Client: The target is structural protein P5 from Morganellaceae, and the site is a patch of helices and loops that includes its N-terminus.

Target sequence: MTRGIRNNNPGNIDHNSANKWQGQLPHDPKIESRFCRFESPEYGIRALMKLLCNYHKKGYQTVAKMIDRWAPTNENNTSAYINGVAKALGVDPHQVMTVDKVTLIGLAKSIIRHENGKQPYSEATFEKAFELL

My starting minibinder, 74 residues long: SEEGRRYLRRFYRVLAQAIEAGRRKGLSEEELEQIRYDYKPFRLGQFALSPEEARRHREEDLEDLRRALEELRQ

In silico complex, binder last:
């Protein structure tokens, strides 16, 4: 079980003492020194979706811009990440996107697969995460 | 950034050493892939950190990876 899945934080969102996410567990460096932990996957996926909405609001409105915001390009791996997410969504990586439910769930699934090597969560889990926004 | 690029080069060098040490120790491909997922150099939410806090997290992650490497070499 990967670090992100163990943490209920499949997007691997960094812990920041200035932030408190809905459903975030208290930081415990003995368990996880860098990343947030959530009480359930729905809250961790909700946080991922919320970050994507915030990126979009700040002008990061394409797959390329969103992925580059947290994994800046200096490796072929970032380009492969961008192209894989864009392919899964059926969009050009430089196409401006909306942040509707279908797009957010698709982005979240693609990011989770990249971050953890698999996407183990049910559709109901993504639906609940979206409802918690 | 040049600082971020130097960190990435250093991180991936140590990660490659850890993967090789794991392979020599007989870890399965699935176990090796878990190391790659557990020790990625950046994650979401970094933009909310101060530059000093972000630097401290990067140093801690590299140190954790180096410890994992030493354990694999034993």
């Amino acid at each position: 079980m990967t670090r992100g899945i163990r943490n209920n934080n499949p997007g691997n969102i960094d812990h920041n003492s200035a932030n408190k996410w809905q459903g975030q567990l208290p930081h415990d460096p003995k368990i996880e020194s860098r990343f947030c932990r959530f009480e359930s996957p729905e809250y961790g996926i909700r946080a991922l979706m919320k970050l994507l909405c915030n990126y979009h609001k700040k002008g990061y409105q394409t797959v390329a811009k969103m992925i580059d915001r947290w994994a800046p390009t200096n490796e072929n791996n970032t380009s492969a990440y961008i192209n894989g997410v864009a392919k899964a969504l059926g969009v050009d990586p430089h196409q401006v996107m909306t942040v509707d439910k279908v797009t957010l769930i698709g982005l979240a699934k693609s990011i989770i697969r990249h971050e953890n090597g698999k996407q183990p969560y049910s559709e109901a889990t993504f639906e609940k995460a979206f409802e918690l926004l | 950034s040049e600082e971020g690029r130097r960190y990435l080069r250093r991180f991936y060098r140590v990660l490659a050493q850890a993967i090789e040490a794991g392979r020599r120790k007989g870890l399965s491909e699935e176990e090796l892939e878990q190391i790659r997922y557990d020790y990625k150099p950046f994650r979401l939410g970094q933009f909310a950190l101060s530059p000093e806090e972000a630097r401290r997290h990067r140093e801690e992650d590299l140190e954790d990876l180096r410890r994992a490497l030493e354990e694999l070499r034993q």

Consultant: The structures and binding changes here all come from computer predictions, with nothing measured at the bench. Each step mutates the template, meaning the best binder so far. Your starting design has no reliable placement on the target.

Client: Is D38T an upgrade?

Consultant: No, a predicted downgrade. Threonine removes a negative charge from the binder's second helix, but neither version docks convincingly, so contacts cannot explain the loss.

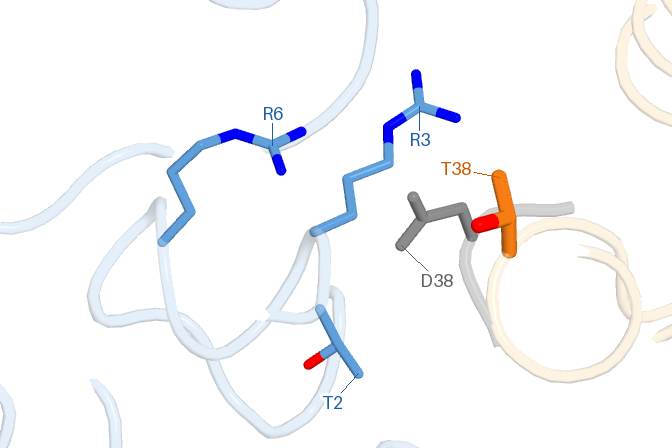
D38T, with the old side chain in gray, the new one in orange, and target T2, R3 and R6 in blue. In every panel, a dashed line is a polar contact in that particular model; some don't hold up in repeat predictions, and the text doesn't count them.

Client: Is K40T+F47I likely to hurt the interaction?

Consultant: Yes, it is expected to. The binder's loop gives up a positive charge and an aromatic ring. Its placement stays uncertain, and neither mutation can be singled out.

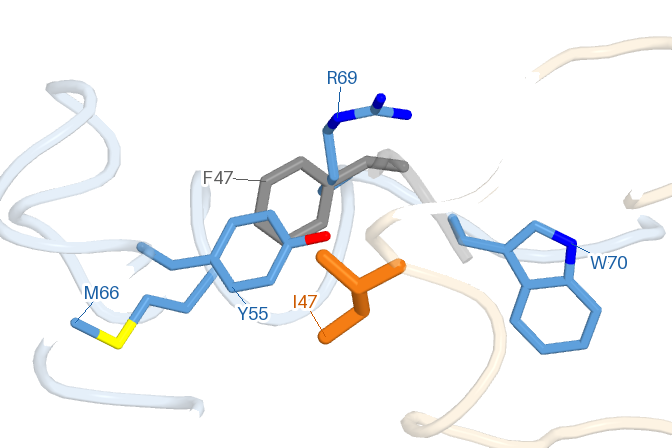
F47I, with the old binder laid onto the new pose, and target Y55, M66, R69 and W70.

Client: Describe the change in predicted affinity from K40M+F42Y.

Consultant: Predicted affinity holds steady. The loop loses a charge and gains a hydroxyl without settling on the target, so the template stays.

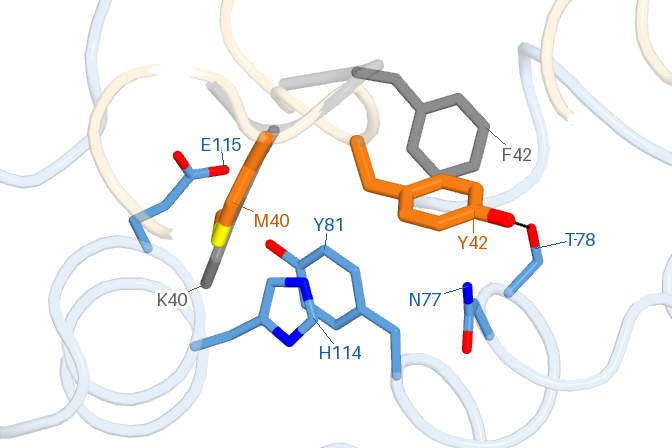
K40M+F42Y, with the old binder laid onto the new pose, and target N77, T78, Y81, H114 and E115.

Client: Would R5A+R43D bind more weakly than the template, or more strongly?

Consultant: More weakly, by prediction. The first helix loses an arginine and a loop charge is reversed, with no trustworthy complex to show why that matters.

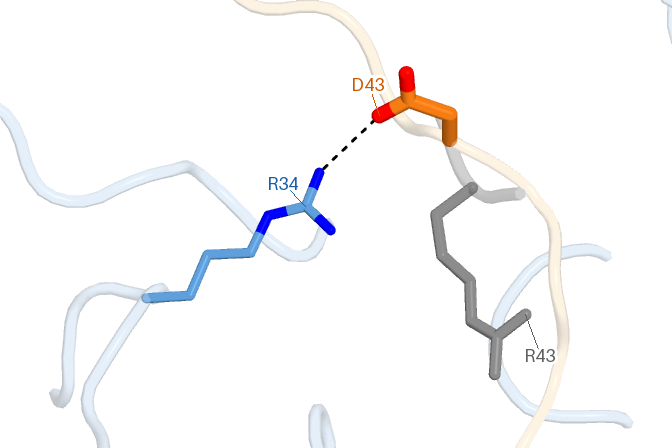
R43D, with the old binder laid onto the new pose, and target R34.

Client: What's the binding outcome of L8E+D38W?

Consultant: A predicted reduction. The first helix gains an acid and the second trades one for a bulky ring. Docking remains too uncertain to suggest a cause.

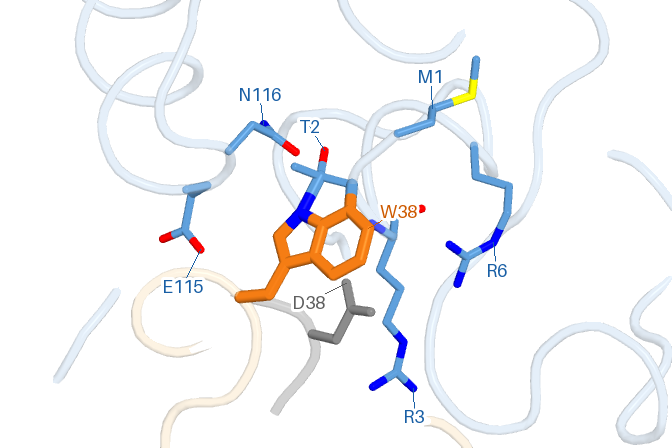
D38W with target M1, T2, R3, R6, E115 and N116.

Client: Is Q34E an upgrade?

Consultant: Yes, a large predicted upgrade, and it becomes the template. The binder now has a well-defined pose, in which E34, on its second helix, hydrogen-bonds to the backbone of target M1 and rests against M1 and T2. Glutamate is about glutamine's size but negatively charged, which plausibly suits the target's positive N-terminal region.

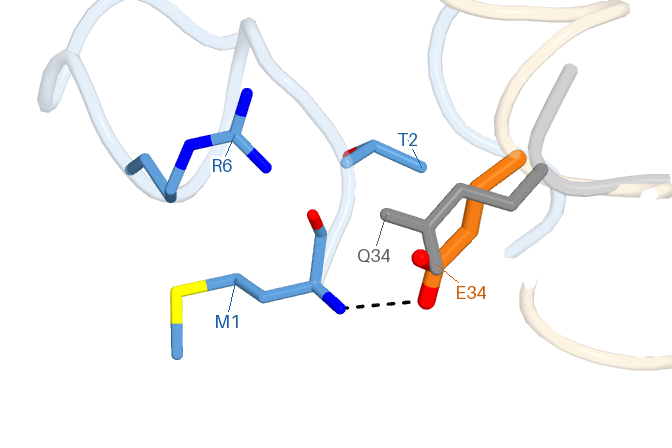
Q34E with target M1, T2 and R6.

Client: Is Q46D likely to hurt?

Consultant: Yes, modelled binding suffers. In the binder's loop, Q46 only grazes target Y55 and R69, and the shorter aspartate grazes N16, L51 and R69. Such faint contacts don't explain the drop.

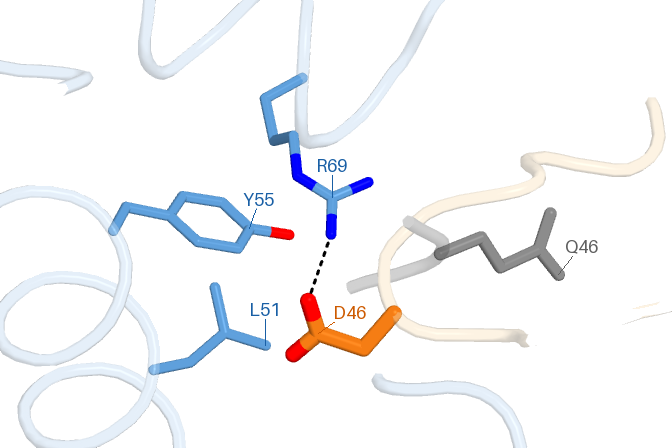
Q46D with target L51, Y55 and R69.

Client: How does affinity change with K40E+R43Y?

Consultant: Predicted affinity falls sharply, and the pose becomes unreliable. Binder K40 has a salt bridge and a hydrogen bond to target E115, plus a backbone hydrogen bond to R34. Binder R43 pairs with target D14, though it also sits near the like-charged R34. Removing both positive partners of those acids probably hurts, but their shares can't be separated.

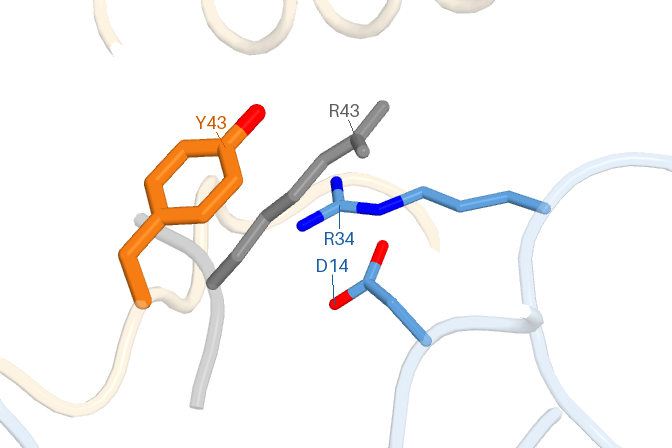
R43Y, laid onto the earlier pose, with target D14 and R34.

Client: Would Y37S+L44I bind more weakly or more strongly?

Consultant: Much more weakly, as modelled. On the second helix, Y37 lies against target E115, N116 and G117, which the small serine hardly reaches. Loop residue 44 moves from target W70 to I67, Y81 and I111 as the binder shifts. Binder D64 gains a salt bridge to target R34, but binder K40 loses its bonds to R34 and E115. Either mutation could be responsible.

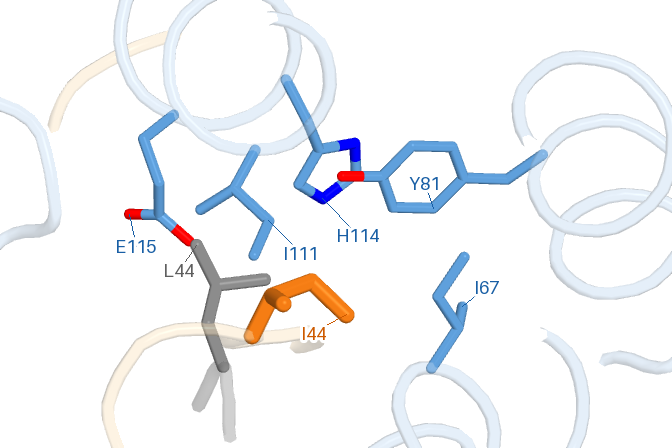
L44I, with the old binder laid onto the new pose, and target I67, Y81, I111, H114 and E115.

Client: What's the outcome of D64E?

Consultant: A reduction in predicted binding. On the third helix, D64 forms a salt bridge with target R3, hydrogen-bonds to S33 and leans on R34. Glutamate keeps only the bridge. Despite some new contacts elsewhere, the extra carbon seems to spoil the fit.

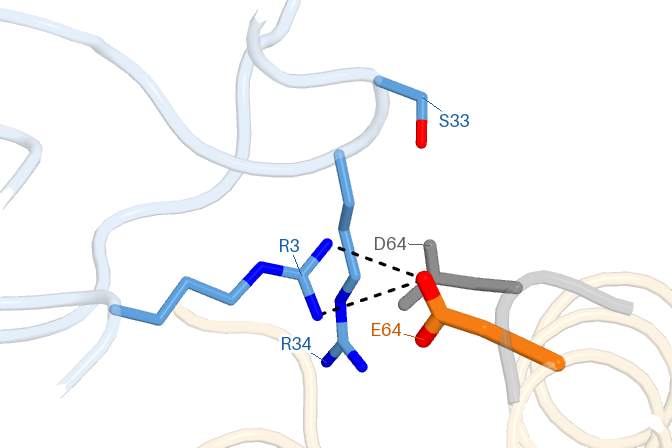
D64E with target R3, S33 and R34.

Client: Is D38H+Y39D an upgrade?

Consultant: No, a steep predicted downgrade, with no dependable pose left. Binder D38 sits against target T2 and R3 and makes two hydrogen bonds to R3, while loop residue Y39 just brushes it. The pair may disturb that attachment or the loop's shape.

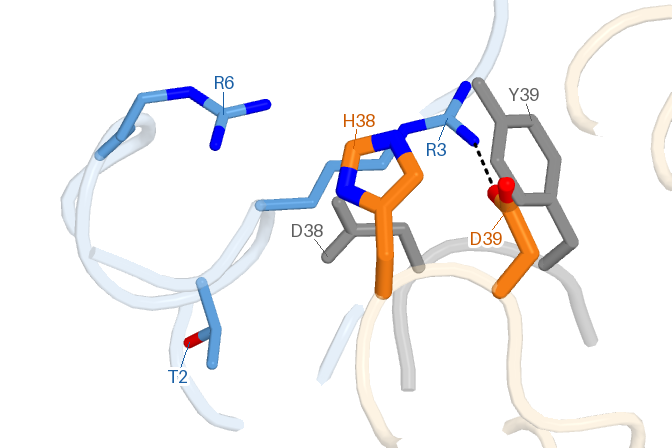
D38H+Y39D with target T2, R3 and R6.

Client: Is L8Y+D61S likely to hurt?

Consultant: No, it is predicted to help greatly, and both mutations join Q34E in the template. On the first helix, L8 has no consistent contact, whereas tyrosine reaches target P72 and T73; aromatic rings often sit well against proline. On the third helix, serine gives up D61's salt bridge to target R34 but removes a negative charge near target D14. The binder shifts, bringing its Y12 against target T73 and moving its R43 off D14. Added packing, reduced repulsion or both could explain the gain.

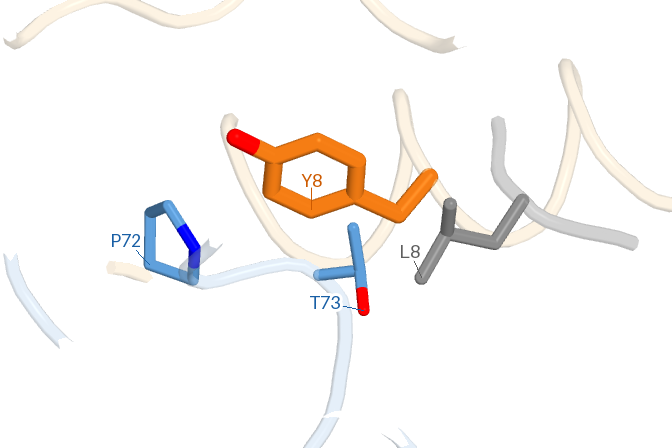
L8Y with target P72 and T73.

Client: Describe the affinity change from D38H+R43M.

Consultant: Predicted affinity falls a long way. In this template, binder R43 hydrogen-bonds to the backbones of target G11 and W70 and forms a salt bridge with E115. Methionine merely rests against W70 and A71. Histidine loses one of D38's hydrogen bonds to target R3, and the pose moves. Lost polar contacts at either position are a plausible cause.

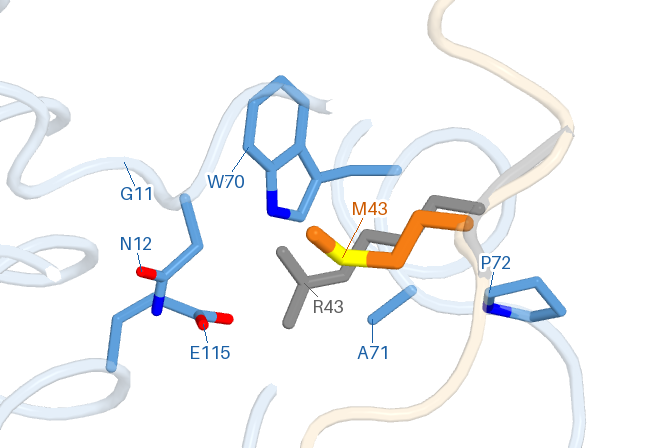
R43M with target G11, N12, W70, A71, P72 and E115.

Client: Would Y39D+D64E be weaker or stronger?

Consultant: Far weaker, by prediction, and no longer reliably docked. In the template, D64 pairs with target R3 and contacts R34, while Y39 hardly meets R3. D64E alone keeps a pose on the previous template, so Y39D may add damage, perhaps through loop shape.

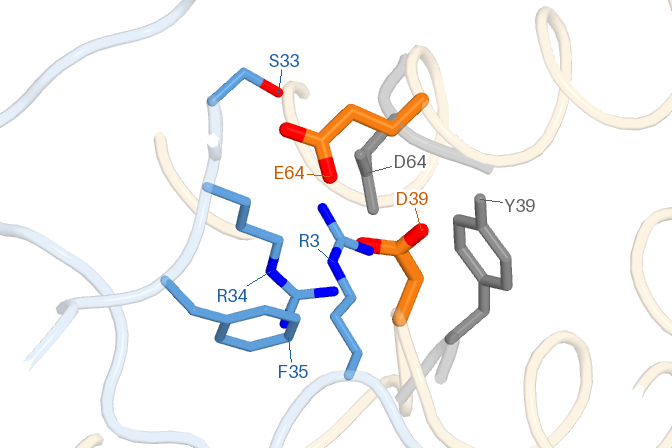
Y39D+D64E, laid onto the earlier pose, with target R3, S33, R34 and F35.

Client: What's the binding outcome of E34N+L49S?

Consultant: A computed reduction. Asparagine keeps E34's contacts with target M1 and T2, and loop residue 49 loses only a glancing touch on target N16. The binder shifts, gaining contacts through its F42 but losing some through its Y12, Y37 and K40. The missing charge may matter, though the local contacts don't settle it.

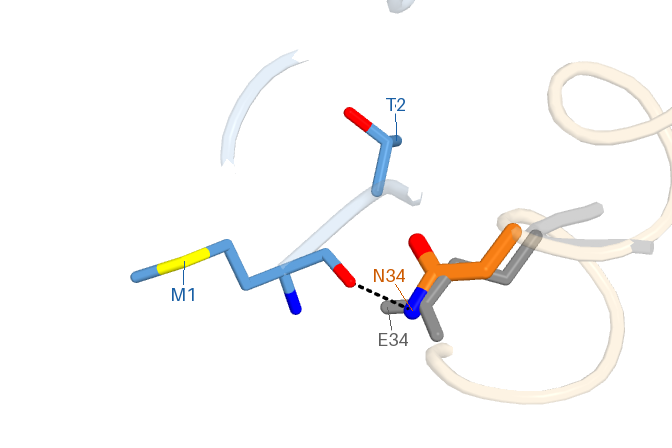
E34N with target M1 and T2.

Client: Is Y39R+P41N an upgrade?

Consultant: No, a large predicted downgrade, and the placement turns uncertain. Binder P41 rests on target T73 and probably stiffens the loop, while arginine at 39 could repel target R3. Neither effect is isolated.

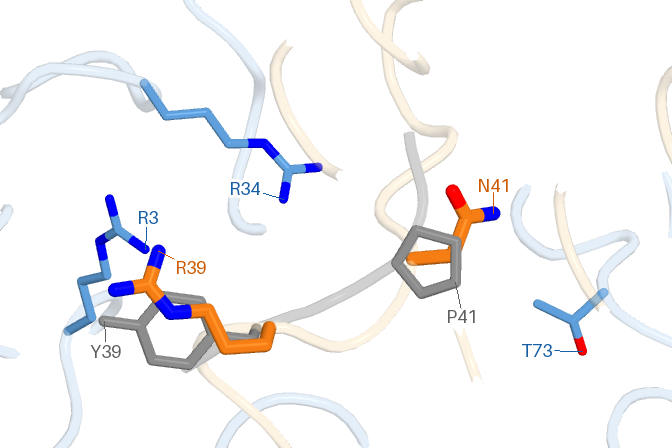
Y39R+P41N, laid onto the earlier pose, with target R3, R34 and T73.

Client: Which design comes out best overall?

Consultant: L8Y+Q34E+D61S, predicted to bind far better than the start.

Its sequence: SEEGRRYYRRFYRVLAQAIEAGRRKGLSEEELEEIRYDYKPFRLGQFALSPEEARRHREESLEDLRRALEELRQ

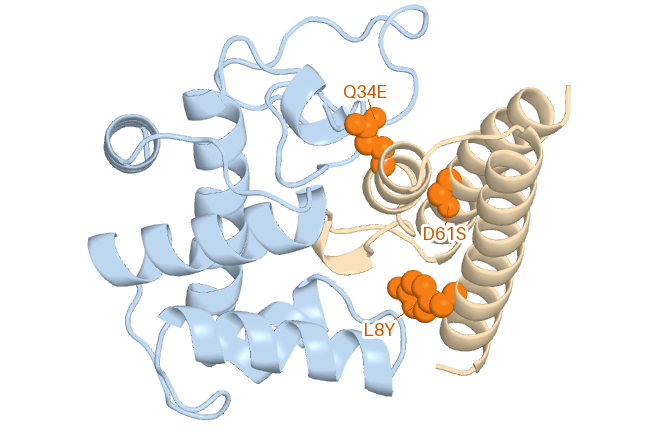
The final complex, with the target pale blue, the binder pale orange, and side chains that differ from the start as orange spheres.

Client: What does this target want from a binder?

Consultant: The predictions favor acids facing the target's N-terminus: binder E34 at M1 and T2, and binder D38 and D64 at R3. Single mutations support glutamate over glutamine at 34 and aspartate over glutamate at 64.

In the binder's loop, they favor positive K40 and R43, which engage target E115 and nearby backbone, with binder F42, Q46 and F47 gathered around target D14. Tyrosines supply packing, with binder Y8 and Y12 at the target's P72–T73 loop and binder Y37 along target E115 to G117. A small neutral residue at binder position 61 is favored too, though only seen together with Y8.

They argue against shortening binder Q46 to aspartate. On the less direct evidence of paired mutations, they also disfavor shrinking Y37, putting a charge at 39, replacing P41 or stripping the loop of its positive side chains.